# Nanobody design against a flavodoxin-like domain

The target is a flavodoxin-like domain-containing protein from Eubacteriales.

Target sequence: MINKIGIVYASKTGHCKKIAKAIGKTLNIEPKNIKDNSSLEDMDLLFIVSGIYGGESLPEVLKFAENLDKNNVKKVALITSSTSKKKGQGNLLKILEEKNIQVVDELLSQGSFLIMKFGHPNRQDIKEVDDFAIRIRKELGV

Starting nanobody, numbered sequentially along the chain: QVQLVESGGGLVQAEGSLRLSCLVSGDASLNYVAGWYRQAPGKQREFVARILGDGSPYYADSVRGRFTISKDNSKKTLYLQMGSLQPEDTAVYYCRLLAGGQYWGQGTQVTVSS

Predicted starting complex, target first:
């Protein structure tokens, strides 16, 4: 039974922050910046919203995952911003698996380059991530 | 390289059953999330079933109670047992694996006649 859900994000351009705020509004959960190192105590499900830059996960996201513990986060859903929508966060998946933290799914969302900030996330992108978040909660909570 | 090859599709009468298999070859494992998706003509690809690394299954509402996902880690094979098939289950079925990336099979056709 999923009773406590968290949202964290890492954002270099504001893109992932906007995504996190959108699903936070939908789920009625205040998203937290991964750099705030806020307490993640007893989370049944954590959404991690972050981008791939240079083809890889952000180092701070990997560091955050290295510090996670199955006792404070049981399941993770990934929302990965990527310009290609083909590559996910393989190193992040490996870290979470080694910690026995179950990844329930990864959504690849269209990312934008820095200079095209108002091109994405657009209304379609927001609907896609909202639908994903609602589906994951329903599948795990009910 | 990682390859996913589906098999077990075909033509079946309504209320019939099929078992789909997805063989994972290459440098990948079923320790991560794996699942099945389907795409009917003219529609977007949709989620069917997912199995987590610990073996916990999840299903779309439209197939819950009729389909069973399972895996055999030693054979690197993902299965979808489909029962009580209806014409609306007609689609190309794709397996998907999260393993350092997102990998998809080529698909297997399932056709359910009324």
């Amino acid at each position: 039974m999923i009773n406590k859900i968290g949202i964290v994000y890492a954002s270099k351009t504001g893109h992932c922050k906007k995504i996190a705020k959108a699903i936070g509004k939908t789920l009625n959960i205040e998203p937290k910046n991964i750099k705030d190192n806020s307490s993640l105590e007893d989370m049944d499900l954590l959404f991690i919203v972050s981008g791939i830059y240079g083809g890889e996960s952000l180092p701070e996201v990997l560091k955050f995952a290295e510090n996670l513990d199955k006792n404070n986060v049981k399941k993770v859903a990934l929302i990965t911003s990527s310009t290609s929508k083909k590559k996910g966060q393989g190193n992040l998946l490996k870290i979470l698996e080694e910690k026995n933290i179950q990844v329930v799914d990864e959504l690849l969302s269209q990312g934008s380059f820095l200079i095209m900030k108002f091109g994405h996330p657009n209304r379609q992108d927001i609907k896609e991530v909202d639908d994903f978040a609602i589906r994951i909660r329903k599948e795990l909570g009910v | 390289q990682v390859q996913l090859v589906e098999s077990g599709g075909g033509l079946v009468q309504a209320e019939g059953s099929l078992r789909l298999s997805c063989l994972v070859s290459g440098d990948a494992s079923l320790n991560y999330v794996a699942g099945w998706y389907r795409q009917a003509p003219g529609k977007q690809r949709e989620f069917v079933a997912r199995i987590l690394g610990d073996g916990s299954p999840y299903y779309a509402d439209s197939v819950r109670g009729r389909f069973t996902i399972s895996k055999d880690n030693s054979k690197k094979t993902l299965y979808l047992q489909m029962g009580s098939l209806q014409p609306e289950d007609t689609a190309v079925y794709y397996c998907r694996l999260l393993a350092g990336g997102q990998y998809w099979g080529q698909g297997t056709q399932v056709t359910v006649s009324s």

All structures and binding changes here are computed predictions, not measurements.

## 1. L52M/Y58W

Problem: What does L52M/Y58W, in CDR2, do to the starting design?

Solution: It is predicted to weaken binding. Met52 keeps leucine's contact with target Val104 and adds target Gln102, while Trp58 adds target Lys75 to tyrosine's partners, Glu139 and Leu140. However, binder Gly53 and Asp54 lose their backbone hydrogen bonds to target Gln102, and binder Val33 leaves target Val103. These losses may outweigh the gains. The starting design remains the reference.

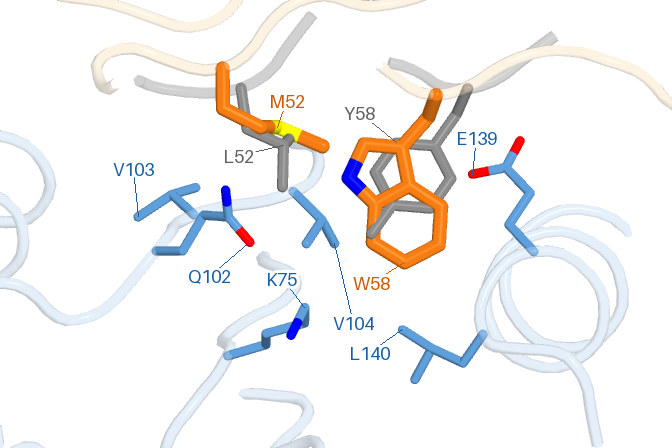
L52M/Y58W near target Lys75, Gln102, Val104 and Glu139, with old side chains gray, new ones orange and target residues blue. These views use one predicted model apiece and draw its polar contacts as dashes; the text goes by what most predictions agree on, which may be fewer bonds.

## 2. D54H/Y58H

Problem: How does CDR2 take two histidines, D54H/Y58H?

Solution: Predicted binding is much weaker. In the reference, Asp54 touches target Gln102 and Tyr58 rests on target Glu139 and Leu140. The variant has no reliable binding geometry, so neither replacement can be singled out.

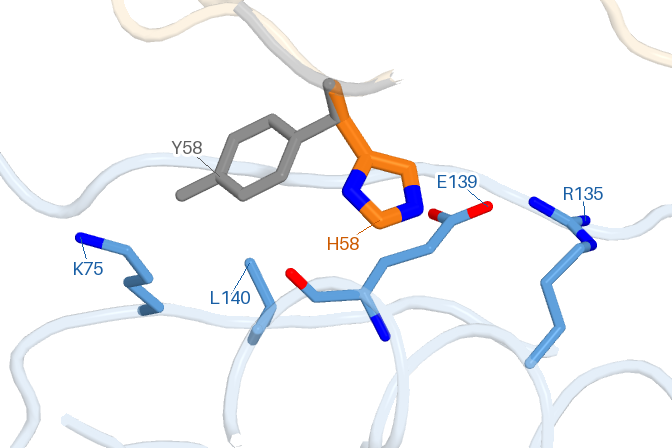
Y58H overlaid on the reference pose, near target Arg135, Glu139 and Leu140.

## 3. G100T

Problem: Does G100T in CDR3 make a difference?

Solution: Predicted binding is essentially unchanged. Gly100 grazes target Gly90 and Leu93, and threonine grazes only Gly90, apparently too short to engage this helix. Binder Gln102 gains a hydrogen bond to target Glu106 without evident benefit. Glycine stays.

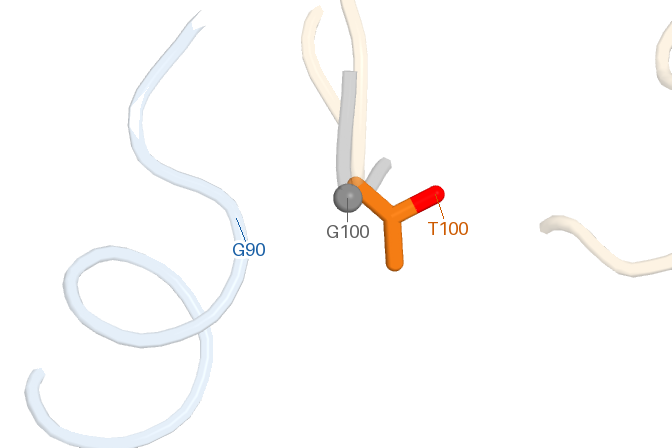
G100T beside target Gly90.

## 4. L98W

Problem: What follows from enlarging a CDR3 side chain with L98W?

Solution: The variant comes out far behind in the prediction. Leu98 nestles against target Leu93, Asp105 and Glu106, where a helix lies beside a strand. With tryptophan, no convincing complex emerges, perhaps because its rigid double ring fits that space poorly.

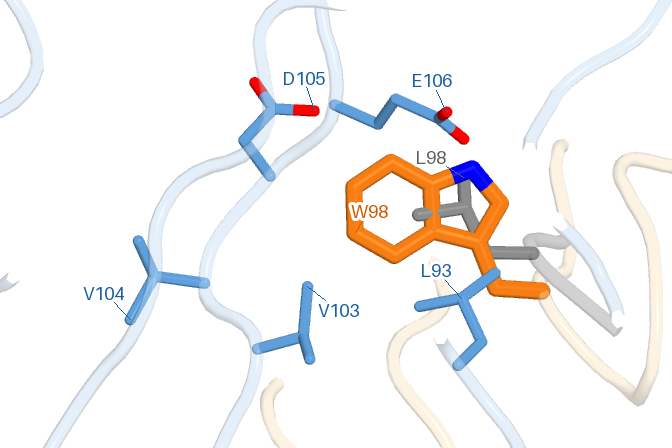
L98W among target Leu93, Asp105 and Glu106.

## 5. L52H

Problem: How does L52H in CDR2 fare?

Solution: It is predicted to diminish binding sharply. Leu52 makes a hydrophobic contact with target Val104, whereas the histidine variant cannot be placed with confidence. A polar ring is plausibly a poor partner for valine.

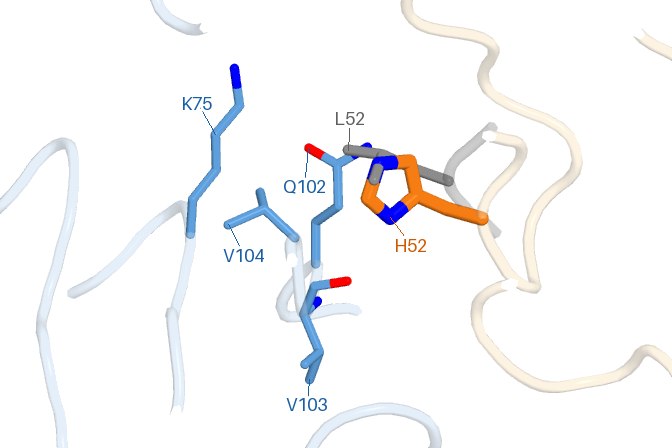
L52H near target Gln102, Val103 and Val104.

## 6. D54G/L98A

Problem: What happens when D54G/L98A trims both CDR2 and CDR3?

Solution: Predicted binding is far weaker, with no dependable pose. Glycine removes the side chain beside target Gln102, and alanine offers little of leucine's surface to target Leu93, Asp105 and Glu106. Lost packing is a likely cause, though the two effects cannot be separated.

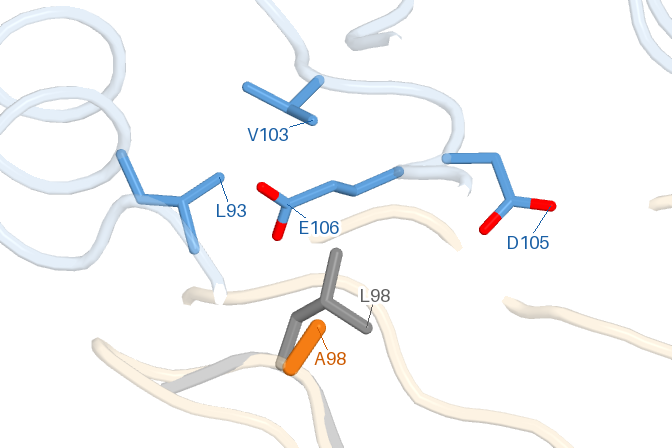
L98A superimposed on the reference pose, near target Leu93, Asp105 and Glu106.

## 7. R50K

Problem: Does it matter which positive residue CDR2 carries, as in R50K?

Solution: Lysine is predicted to strengthen binding. Like arginine, it forms salt bridges with target Asp105 and Glu139 and a hydrogen bond to the backbone of target Val104. Arginine's packing on Asp105 disappears, as does, in this model, the close approach to positively charged target Arg135. The smaller charged tip may fit more comfortably here. This variant becomes the reference.

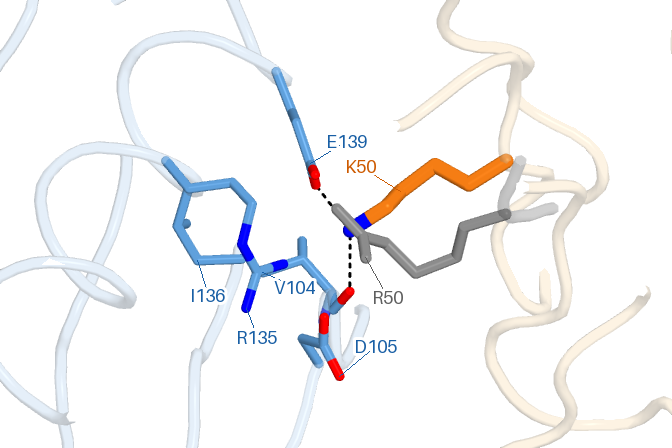
R50K among target Val104, Asp105, Arg135 and Glu139.

## 8. G53L/G100Y

Problem: What comes of replacing glycines in CDR2 and CDR3 with G53L/G100Y?

Solution: The pair is predicted to boost binding. Where Gly100 only skimmed the target, Tyr100 lies against target Leu93, Lys94 and Glu97 and hydrogen bonds to Glu97. Leu53 makes no lasting contact, and binder positions 53 and 54 lose their backbone bonds to target Gln102. Binder Asn31 leaves target Glu97, and binder Phe47 moves from target Glu139 to Arg135.

Tyrosine's reach along the helix is the likelier source of the gain, but neither replacement is tested alone. Both join Lys50 in the new reference.

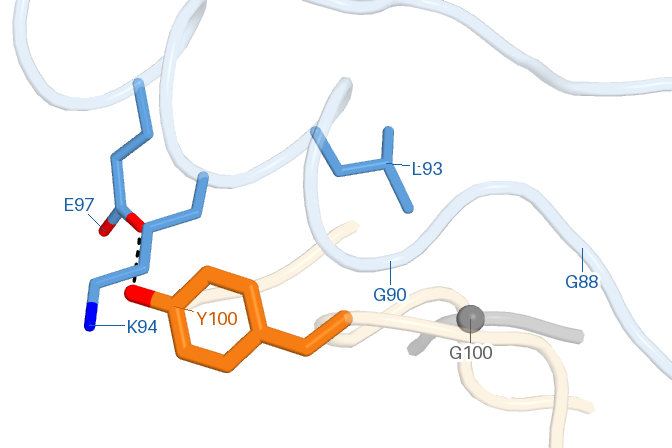
G100Y beside target Leu93, Lys94 and Glu97.

## 9. L98F

Problem: What is the effect of a single aromatic ring in CDR3, L98F?

Solution: It is predicted to weaken binding greatly. Phe98 keeps leucine's partners and adds target Val103, and binder Tyr58 reaches target Arg135. Yet binder Lys50 loses its hydrogen bond to target Val104, Leu52 loses the same valine, and Tyr100 leaves target Lys94. The ring seems to fit at its neighbors' expense.

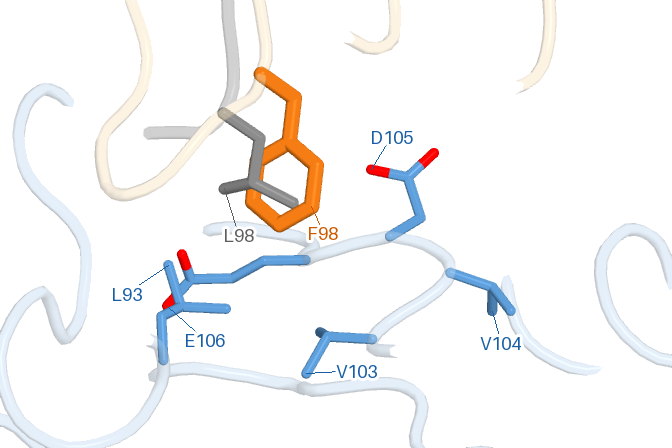
L98F among target Leu93, Val103, Asp105 and Glu106.

## 10. Q102V

Problem: How does the reference respond to Q102V in its CDR3?

Solution: The prediction is about level. Binder Gln102 hydrogen bonds to the backbone of target Glu106 and touches target Leu108. Valine keeps only the Leu108 contact, so the bond may be dispensable, or offset by hydrophobic packing. Glutamine is retained.

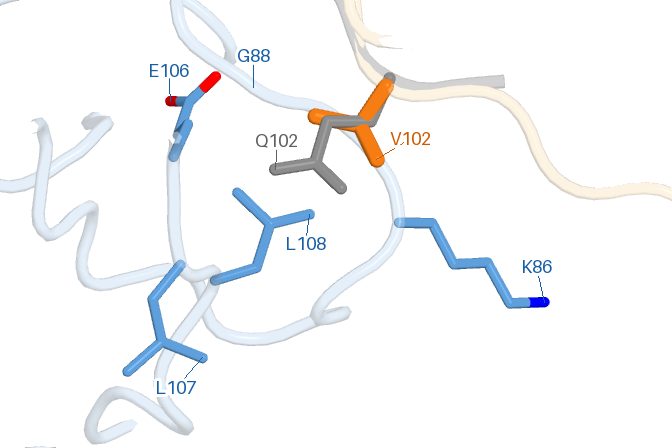
Q102V near target Glu106 and Leu108.

## 11. K50R

Problem: With Leu53 and Tyr100 present, what does K50R do in CDR2?

Solution: The reversal comes out far behind in the prediction. Lys50 bridges target Asp105 and Glu139, while arginine now yields no trustworthy pose. This agrees with variant 7, although the contacts do not explain the size of the drop. Lys50 itself lies near target Arg135 in this reference, so escaping repulsion cannot be its whole advantage.

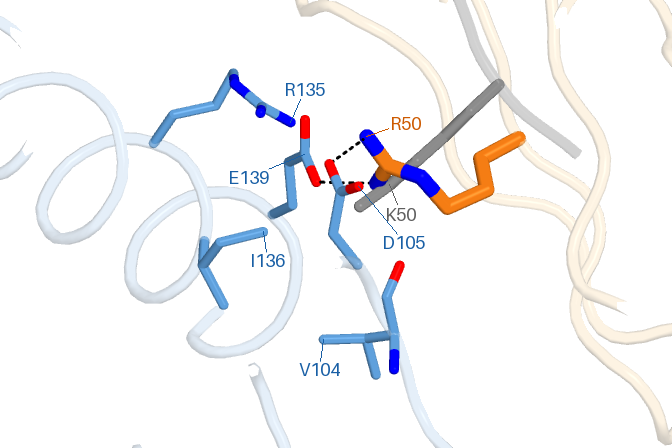
K50R near target Val104, Asp105, Arg135 and Glu139.

## 12. K50W/L52V

Problem: Where does K50W/L52V in CDR2 leave the design?

Solution: Predicted binding falls steeply, and the model settles on no clear arrangement. Tryptophan cannot form lysine's salt bridges with target Asp105 and Glu139, and valine has less reach than leucine toward target Val104. Either change could contribute.

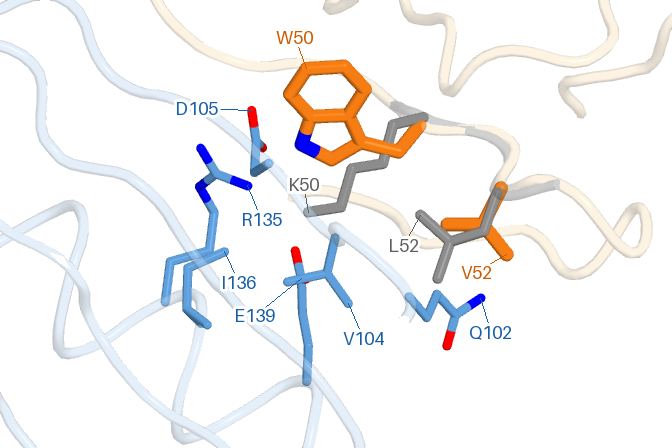
K50W/L52V overlaid on the reference pose, near target Val104, Asp105 and Glu139.

## 13. Y32F/V33T

Problem: What if CDR1 loses one hydroxyl and gains another through Y32F/V33T?

Solution: Predicted binding is weaker. In the reference, Tyr32 only brushes target Glu97, and Val33 only brushes target Val103 and Val104. Phe32 now presses on Glu97, and Thr33 hydrogen bonds to the Val103 backbone. Binder Leu53 gains contacts with target Asn100 and Gln102, and binder Phe47 returns from target Arg135 to Glu139. Binder Tyr100, however, stops packing on Glu97, suggesting that the two rings compete for it.

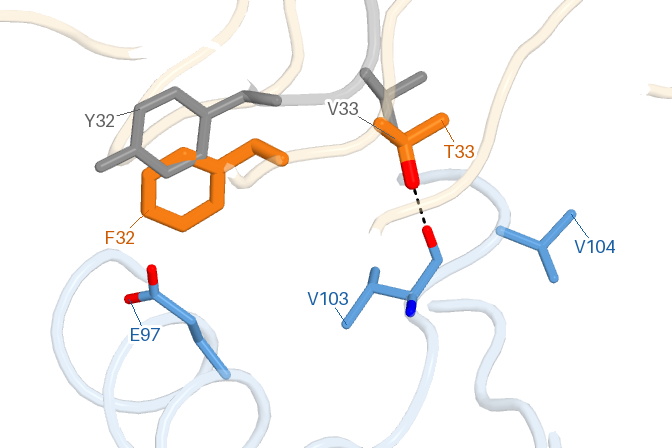
Y32F/V33T beside target Glu97, Val103 and Val104.

## 14. Y58G/L98W

Problem: What results from shrinking a CDR2 residue and enlarging a CDR3 residue with Y58G/L98W?

Solution: The combination is predicted to diminish binding severely, leaving no credible pose. Glycine removes the ring that rests on target Glu139, and tryptophan replaces the leucine against target Leu93, Asp105 and Glu106. L98W alone has a similar effect in variant 4, so this says little about Gly58.

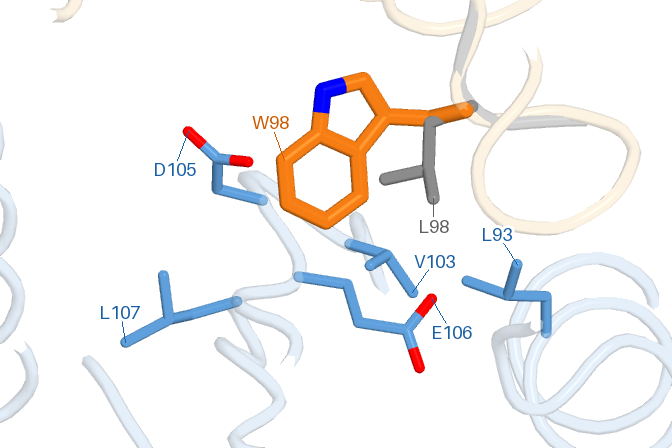
L98W superimposed on the reference pose, near target Leu93, Asp105 and Glu106.

## 15. L98P

Problem: How does proline behave in CDR3, with L98P?

Solution: The variant comes out far behind in the prediction. Of leucine's partners, Pro98 keeps only target Asp105, and the nanobody shifts. Binder Val33, Phe47 and Leu52 pick up contacts, but Tyr58 leaves target Glu139, Phe47 leaves target Arg135, and Asp61 loses its salt bridge to target Lys138. Proline's short reach and constrained backbone probably both matter.

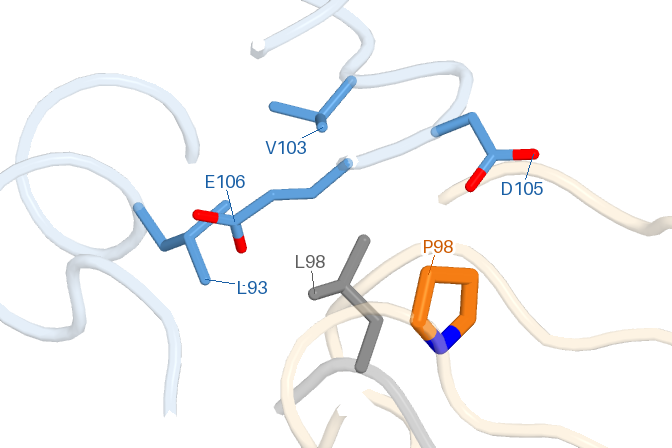
L98P near target Leu93, Asp105 and Glu106.

## What the predictions favor

The best design is variant 8, carrying R50K/G53L/G100Y. Its predicted binding is far stronger than the starting design's, and its interface is modelled with moderate confidence.

Final sequence: QVQLVESGGGLVQAEGSLRLSCLVSGDASLNYVAGWYRQAPGKQREFVAKILLDGSPYYADSVRGRFTISKDNSKKTLYLQMGSLQPEDTAVYYCRLLAYGQYWGQGTQVTVSS

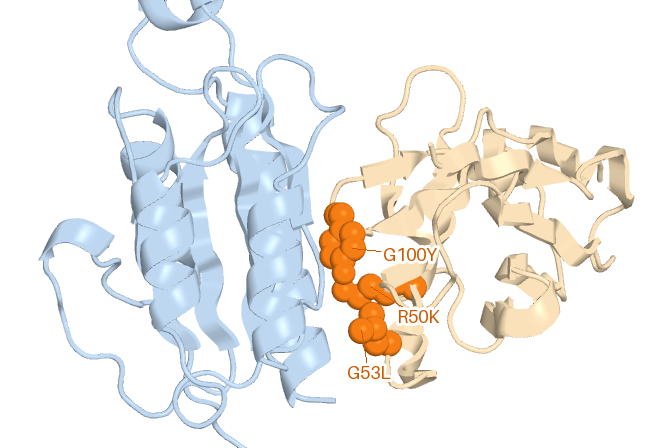
The final complex, with the target pale blue, the nanobody pale orange and the changed side chains as orange spheres.

The predictions favor positive charge facing target Asp105, supplied by binder Arg96 and Lys50. Position 50 also reaches target Glu139, and there lysine is preferred to arginine.

They favor leucine at binder position 98, against target Leu93, Asp105 and Glu106, and at position 52, against target Val104. Binder Tyr100 appears to suit the helix bearing target Leu93, Lys94 and Glu97, though its benefit is seen only together with Leu53.

Around this core, binder Tyr58 rests on target Glu139, Phe47 on target Arg135, Asp61 pairs with target Lys138, and Gln44 hydrogen bonds to target Gln124. Binder position 102, beside target Leu108, accepts glutamine or valine.

The predictions argue against aromatic rings or proline at binder position 98, histidine at 52, and replacements that add a local contact while dislodging established ones nearby.